Q: Which surface of the target, the archaeal transcription elongation factor NusA, does this binder cover?

A: The site combines helices, a strand and a glycine-containing loop, with hydrophobic side chains lying among arginines and lysines. Every structure and binding outcome discussed here is computed rather than measured.

Q: The target sequence is MKAPLCEICAKTGVLCPSCESKLSKGEITELDVKVSRILYEMAKEHPIIDKITFLRAFQGKRIIVLMVEKGDVGPLVGRGGRIVRELSRKLKKEKVRIVGKREMKQMIQDLIIPARLLGVNVLYLPGGKEKYRVRIPKEDRKKIPAQKEELEKIMREMFSSEFEIRFE

The starting minibinder, 87 residues long, is DELYRLLVRVINRYLERHPSQRSYAVSMNLLDAAEEQGLIEYEDVEEEDEDLSGVDKDELIRIVREIGPDYMDEDVIEEFERLIRAA

Folding the sequences together gives this model.
């Protein structure tokens, strides 16, 4: 398993000076450390985890979103969701959504599936600021995995931009 | 909970036939909704060969038909029903 902290730190849960520096600088988070530790432990029971690359975790109110390499979504979900459900349990029963790292639009699709994505539009604001409008069918409102505001916050953290979900 | 175990088995079979990210998301939404609404209770499923023929299949079908429309199309609901009956 590859993680945003070194292998020894993931194994022990004790950060070396380099990983401590990354944490203090905000390059990794306490959640990234916690998820990396849990994935290392789970790899003992689920060897497929050794083949995935975990990139970042994002904390919502009642959801945790894990970003992995594109091809690692299915393996981390596991048969019948066995792996992702065990991960949810170890994260104190929080809902877990897995997103594969790729282009923004496709990552947003991963985040909101099975809700459909009508499109992502750029809004140009005063001061040279940009905001993205994420358009989802009104019929799909119940299909999103967390509240609109939670997902907007997660997308802001994921892409370092402002987002607005609109149900049309 | 025996309904939980049966649903997990059915999800496994569905995902073997439809190994897409959409299928994973739909299956997890269904499972999460059923747990959140108190219709099934989480259980660690460690024995994949367990005999579940005695589980109340009609009750699981009722649950899937009650909550499924919010998360999945009718054709997926029908496939779940077929998989439940075949389990």
């Amino acid at each position: 398993m590859k993680a945003p902290l070194c292998e020894i730190c993931a194994k022990t849960g004790v950060l070396c000076p380099s990983c401590e520096s990354k944490l203090s600088k905000g390059e990794i988070t306490e959640l990234d450390v916690k998820v990396s530790r849990i994935l290392y432990e789970m790899a003992k029971e689920h060897p497929i985890i050794d083949k995935i690359t975990f990139l970042r975790a994002f904390q919502g109110k009642r959801i945790i979103v894990l970003m992995v390499e594109k091809g690692d979504v299915g393996p981390l979900v596991g048969r019948g969701g066995r792996i992702v459900r065990e991960l949810s349990r170890k994260l104190k029963k929080e809902k877990v959504r897995i997103v594969g790292k790729r282009e923004m639009k496709q990552m947003i699709q991963d985040l909101i599936i099975p809700a459909r994505l009508l499109g992502v539009n750029v809004l140009y604001l005063p001061g040279g600021k940009e905001k993205y409008r994420v358009r989802i069918p009104k019929e799909d409102r119940k299909k999103i995995p967390a509240q609109k505001e939670e997902l907007e916050k997660i997308m802001r953290e994921m892409f370092s931009s402002e987002f607005e979900i609109r149900f049309e | 909970d025996e309904l939980y175990r049966l649903l997990v088995r059915v999800i496994n079979r569905y995902l073997e036939r439809h190994p897409s990210q959409r299928s994973y998301a739909v299956s997890m939404n269904l499972l999460d909704a059923a747990e959140e609404q108190g219709l099934i209770e989480y259980e660690d499923v460690e024995e994949e060969d367990e005999d579940l023929s005695g589980v109340d299949k009609d009750e699981l079908i009722r649950i899937v038909r009650e909550i499924g429309p919010d998360y999945m199309d009718e054709d997926v609901i029908e496939e779940f029903e077929r998989l439940i009956r075949a389990a």

What happens with the binder mutations V8Q and N12E?

A: Both lie in helix 1, and neither old residue has definite contacts because the starting design cannot be placed with confidence. The variant outperforms it in silico and becomes the parent sequence. Q8 grazes target R85, while E12 rests on G80 and forms a salt bridge with R82. An acid facing this basic patch plausibly helps anchor the helix, though the two mutations share the credit.

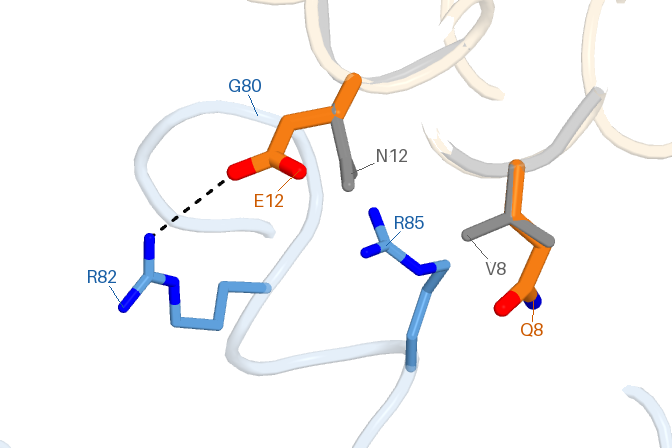
V8Q and N12E near target G80, R82 and R85, with the old binder overlaid on the new pose, old side chains gray, new ones orange and target residues blue. Dashes in these pictures mark polar contacts in a single prediction; the discussion ignores those that don't recur across predictions.

Q: What about Q8L and E12N, replacing the residues that touch target R85, G80 and R82?

A: The modelled interaction gets weaker, so Q8 and E12 stay. The pose shifts, L8 finds no lasting contact, and N12 hydrogen-bonds to target R85. Losing the salt bridge may contribute, but its effect cannot be separated from that of the leucine.

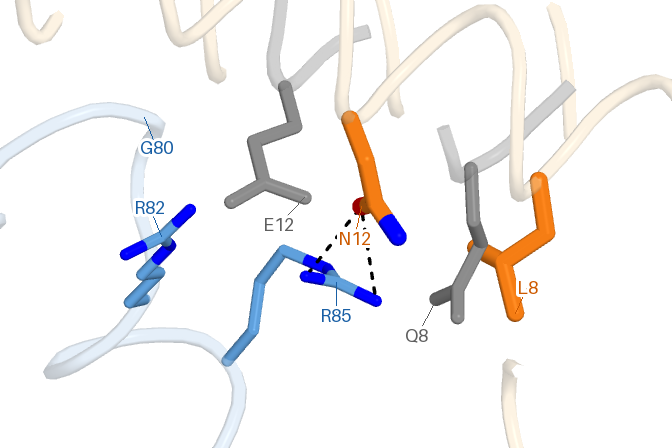
Q8L and E12N with target G80, R82 and R85.

Q: And L15W with N29K?

A: L15, in helix 1, lies against target G80, and N29, in helix 2, hydrogen-bonds to the backbone of target K143. This pair is predicted to impair binding and is dropped. No reliable pose emerges. Tryptophan may be too large for the loop, or lysine may be repelled by the basic surface.

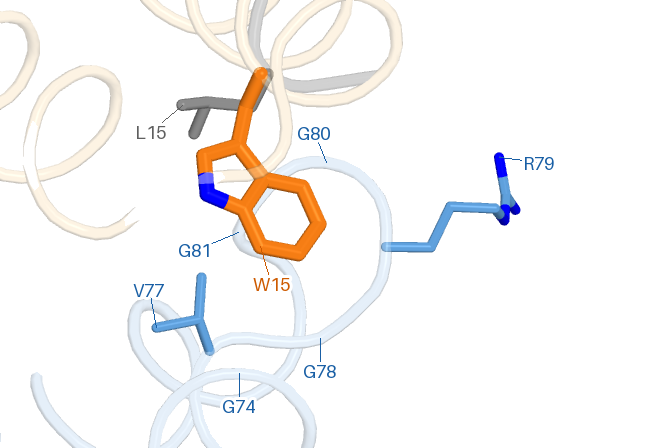
L15W beside target V77, G80 and their neighbors, with the variant overlaid on the parent's pose.

Q: How do E16D and Y42F fare?

A: E16, in helix 1, forms a salt bridge with target R79, and the loop residue Y42 leans on target K93. Predicted binding is essentially unchanged, and the parent sequence stands. D16 keeps the bridge and adds a hydrogen bond to the G80 backbone, while F42 still meets K93. Preserving the charge and the ring seems sufficient.

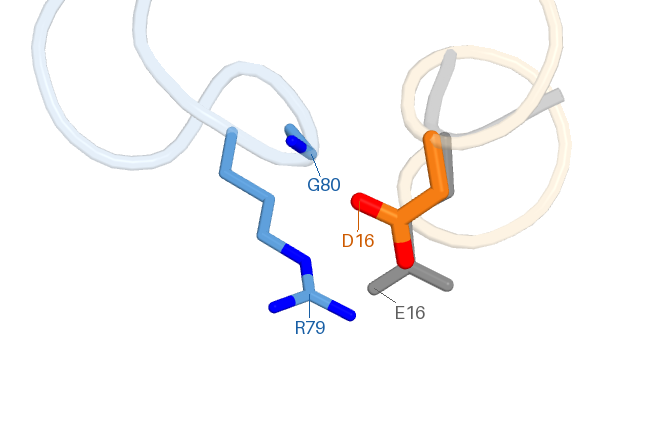
E16D with target R79 and G80.

Q: Suppose Y42F comes with Q21H instead?

A: Besides the contact of Y42 with K93, this involves Q21 in helix 2, which touches target V73 and I113 and hydrogen-bonds to the backbones of I98 and D110. The variant underperforms in silico and is discarded. Its placement is uncertain. Since Y42F was tolerated earlier, suspicion falls on histidine, whose ring may not reproduce the hydrogen bonds of glutamine's flexible amide.

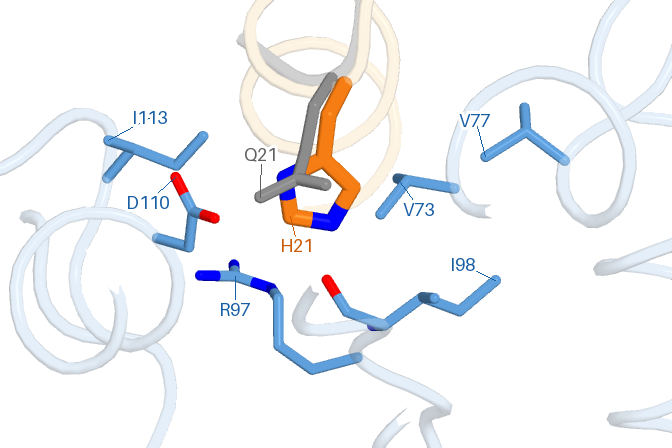
Q21H among target V73, I98, D110, I113 and nearby residues.

Q: What do D44N and D70E do?

A: The loop residue D44 forms a salt bridge with target R89, and D70, in helix 3, forms one with target K142. The modelled interaction stays about level, so neither is adopted. E70 keeps its bridge, whereas N44 only brushes K93. The bridge to R89 appears dispensable.

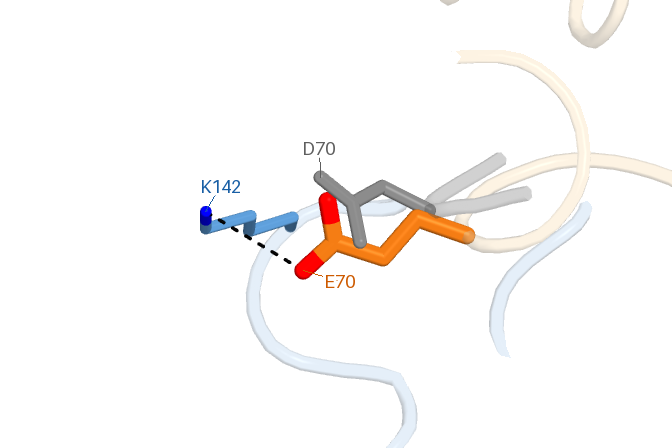
D70E with target K142.

Q: What about Y24F and D32Q, both in helix 2?

A: Y24 sits on target V77 and V84 and hydrogen-bonds to the V96 backbone, while D32 pairs with target K95. The variant is much less likely to bind, by the model, and is rejected. It has no dependable pose. A hydroxyl and a negative charge disappear together, so either loss could matter.

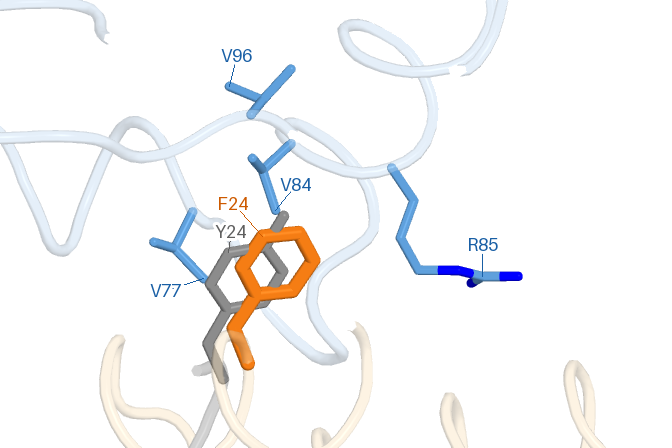
Y24F with target V77, V84, R85 and V96.

Q: And L15F with R22Q?

A: L15 contacts target G80, and R22, in helix 2, lies along target P114. Together the mutations are predicted to diminish binding, leaving the parent sequence in place. The model cannot settle on a pose, so contacts do not reveal whether the new ring, the lost arginine or their combination is responsible.

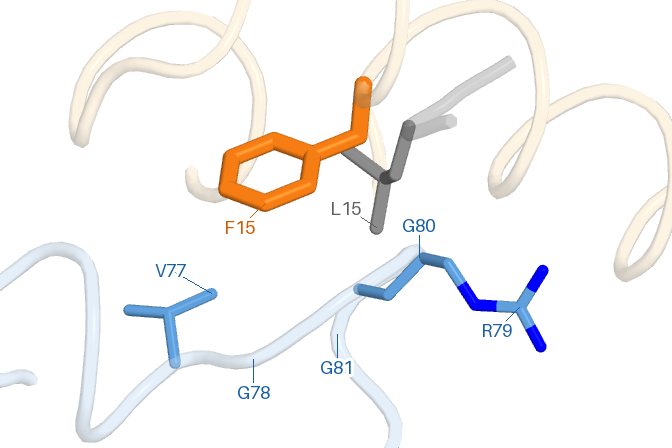
L15F beside target V77 and the G78 to G81 loop.

Q: How about E16H and R22I?

A: These replace the binder's partners for target R79 and P114. The modelled interaction weakens, and neither is kept. Again the binder has no clear placement. Histidine gives up the charge that aspartate preserved at position 16, but this is also another unfavorable variant lacking R22.

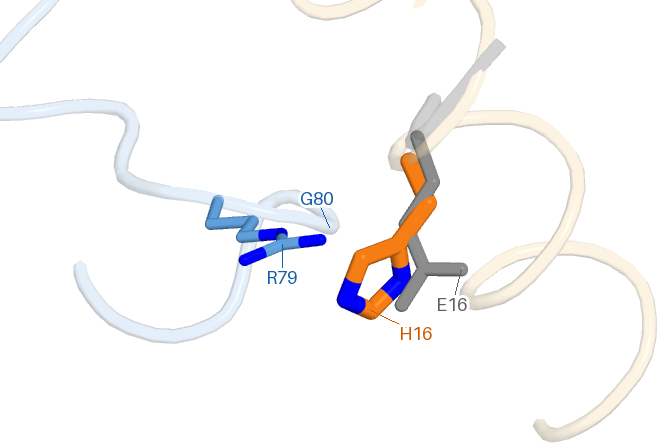
E16H with target R79 and G80.

Q: What happens with E12Q and Y24E?

A: E12 touches target G80 and bridges to R82, while Y24 covers V77 and V84 and bonds to V96. The variant performs comparably in silico and does not replace the parent sequence. Q12 skims G80 and R85, and E24 touches V84. So neither the R82 bridge nor the V96 hydrogen bond is indispensable here. Perhaps moving the negative charge compensates, but the contacts do not explain the tolerance.

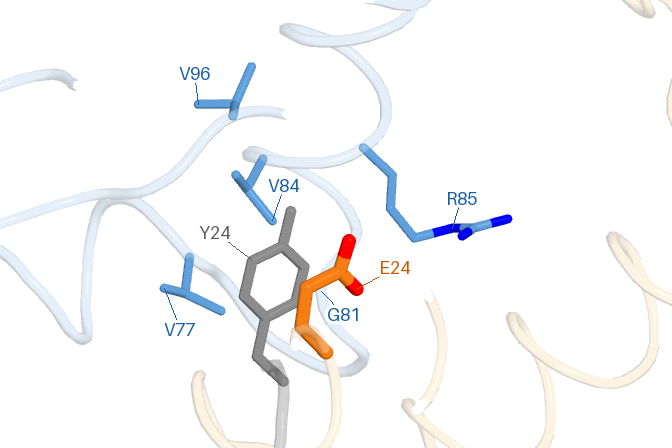
Y24E with target V77, G81, V84, R85 and V96.

Q: And two alanines, L15A and N29A?

A: The old side chains meet target G80 and the K143 backbone. Trimming them is predicted to impair binding, so the parent sequence stays. No convincing pose remains, possibly because methyl groups fill too little of the interface.

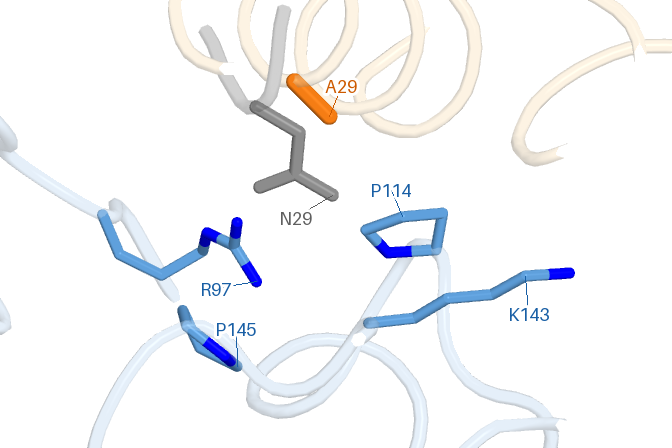
N29A with target R97, P114, K143 and P145.

Q: What about L15F and N29L at those same positions?

A: Again L15 starts on target G80 and N29 on the K143 backbone. This pair is predicted to boost binding greatly and becomes the parent sequence. F15 covers target V77 as well as G80, and L29 packs against P114. The pose shifts: binder Y4 gains a hydrogen bond to R85, and Q8 and I11 settle onto G80. Meanwhile binder Q21 leaves I113, R22 leaves P114 and Y24 leaves V84.

A flat ring can lie close against glycine, and leucine suits proline's nonpolar ring, so better hydrophobic packing is a likely reason. However, L15F fared poorly alongside R22Q, and N29L never appears alone, so the credit belongs to the pair.

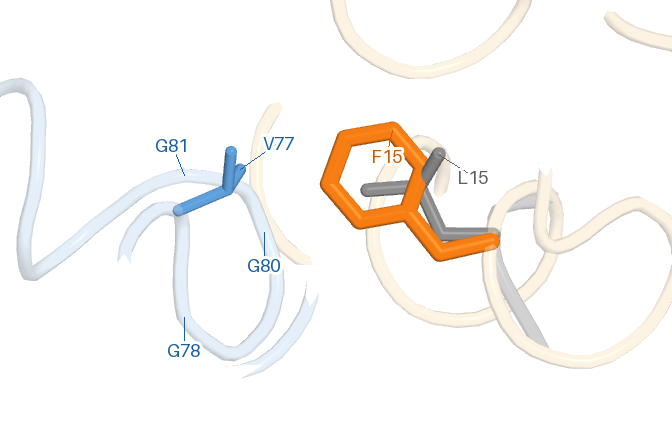
L15F near target V77, G78, G80 and G81, with the old binder overlaid on the new pose.

Q: From that parent sequence, what do Y14F and Y24I do?

A: Y14, in helix 1, has no persistent target contact, and Y24 now spreads over target V73, G74 and V77. The modelled interaction gets much weaker, and the variant is set aside. It lacks a trustworthy pose. Isoleucine, branched close to the backbone, may fit poorly where the tyrosine lies.

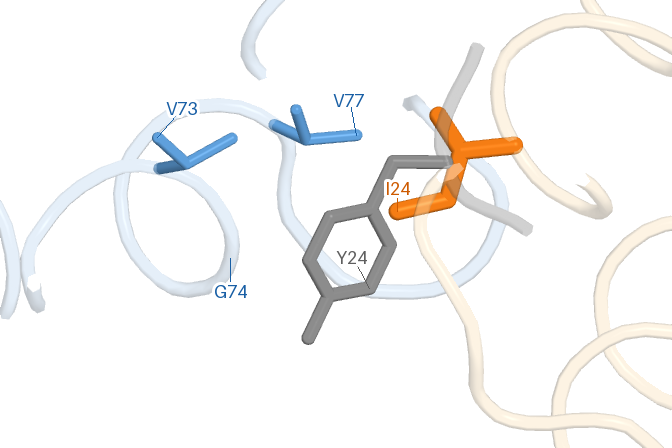
Y24I with target V73, G74 and V77.

Q: And Y24I with S23A?

A: S23, in helix 2, makes no regular contact with the target, while Y24 covers that same patch. This variant underperforms badly in silico and is not retained. Its pose is also unresolved. The shared Y24I is the likelier cause, suggesting that hydrophobicity alone is not enough at this position.

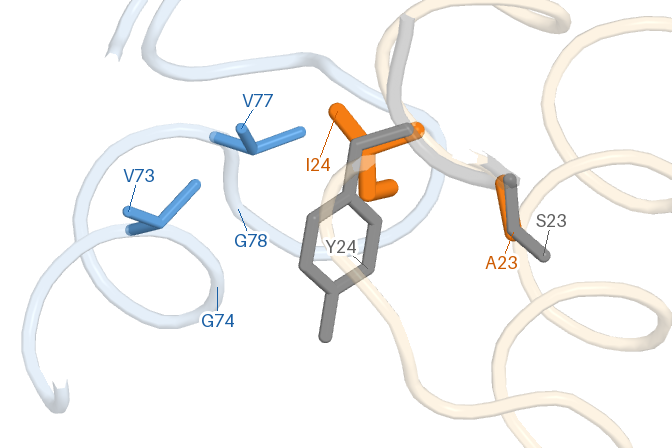
Y24I and S23A near target V73, G74, V77 and G78, with the variant overlaid on the parent's pose.

Q: What about the loop mutations L39K and S53E?

A: Neither old residue consistently touches the target. The pair is predicted to diminish binding sharply, so the parent sequence holds. The new residues stay off the target too, and binder E12 even gains a salt bridge with R79. Contacts do not explain the loss, though L39 might support the binder's own fold.

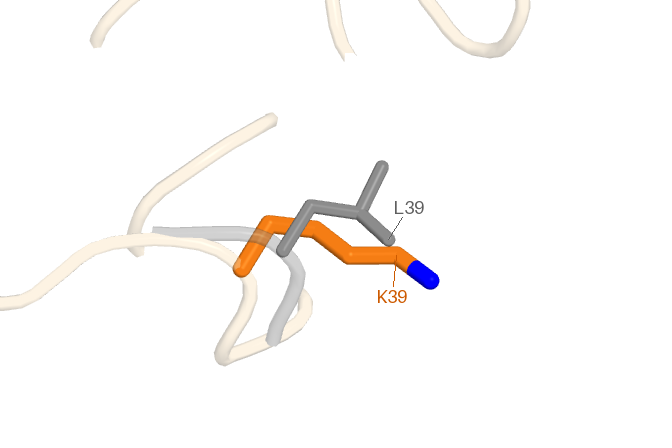
L39K, with no target residue close enough to be drawn.

Q: Suppose L39K is paired with V26I?

A: V26, in helix 2, only grazes target I113, and L39 has no stable contact. By the model, this variant is far less likely to bind, and it is dropped. It cannot be placed reliably. L39K recurs in both setbacks, which points toward the lysine without proving it.

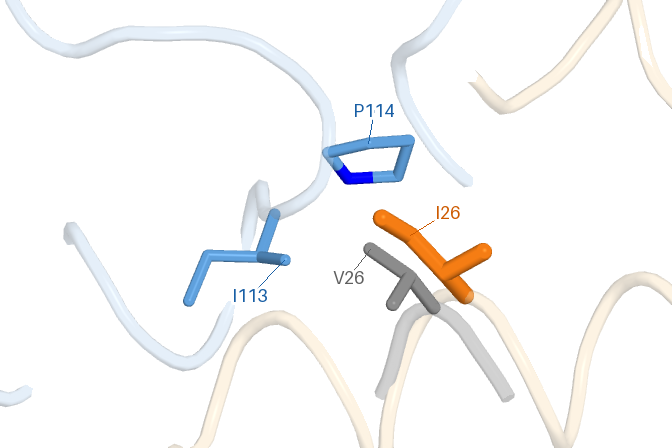
V26I with target I113 and P114.

Q: And V26I with Y14F?

A: V26 brushes target I113, and Y14 makes no steady contact. Predicted binding hardly moves, so the parent sequence remains. I26 and F14 behave like their predecessors, and binder E12 picks up a bridge to R79. Their tolerance here strengthens the case against Y24I and L39K.

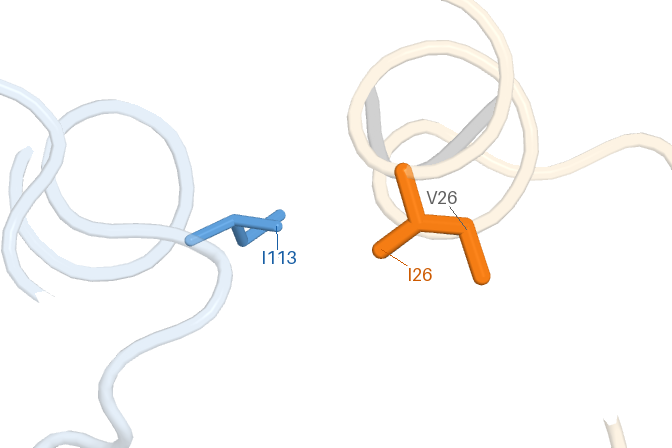
V26I with target I113.

Q: What do L31Y and D32Q do?

A: Both positions in helix 2 face target R85, which L31 packs against and D32 now holds in a salt bridge. The mutations are predicted to impair binding severely and are rejected. No credible pose is found. Tyrosine may crowd the arginine, and glutamine removes a complementary charge. Both variants containing D32Q fare very poorly, but neither isolates it.

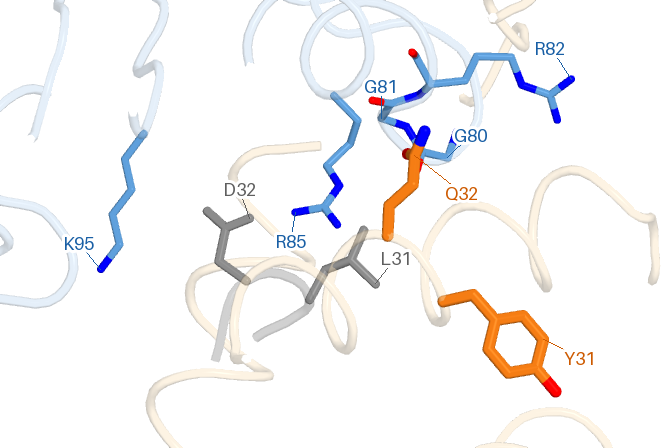
L31Y and D32Q near target G80, G81, R82, R85 and K95, with the variant overlaid on the parent's pose.

Q: Which design comes out best overall?

A: The one carrying V8Q, N12E, L15F and N29L. It far outperforms the start in silico and has a confidently predicted interface.

Its sequence is DELYRLLQRVIERYFERHPSQRSYAVSMLLLDAAEEQGLIEYEDVEEEDEDLSGVDKDELIRIVREIGPDYMDEDVIEEFERLIRAA

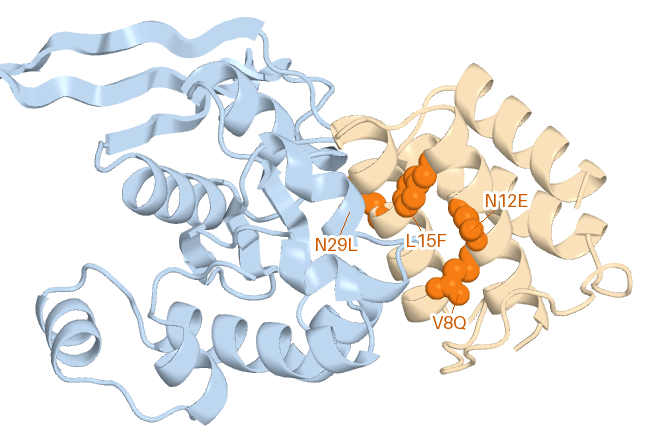
The whole final complex, with the target pale blue, the binder pale orange and side chains that differ from the start as orange spheres.

Q: So what does this target want from a binder?

A: The predictions favor close packing on its glycines and hydrophobic residues. Binder Q8, I11 and F15 cover target G80, and the aromatic F15 and Y24 share V77, with Y24 extending over V73 and G74. M28 lies on G81, V84 and R85, R22 and A25 meet I113, and the nonpolar L29 covers P114. The amide-bearing Q21 hydrogen-bonds to the I98 backbone.

Around that center, the model favors acids facing the target's basic residues. Binder E12 pairs with R82, D32 and E35 with R85, E36 with K95, and E48 with R79, while Y4 and L31 also engage R85. Not every salt bridge is essential, and several of these positions are never varied.

The predictions argue most against Y24I, L39K and D32Q, and more moderately against Q21H, replacing R22, or pairing tryptophan with lysine or alanine with alanine at positions 15 and 29. Because the mutations come in pairs, each warning about a single residue remains an inference.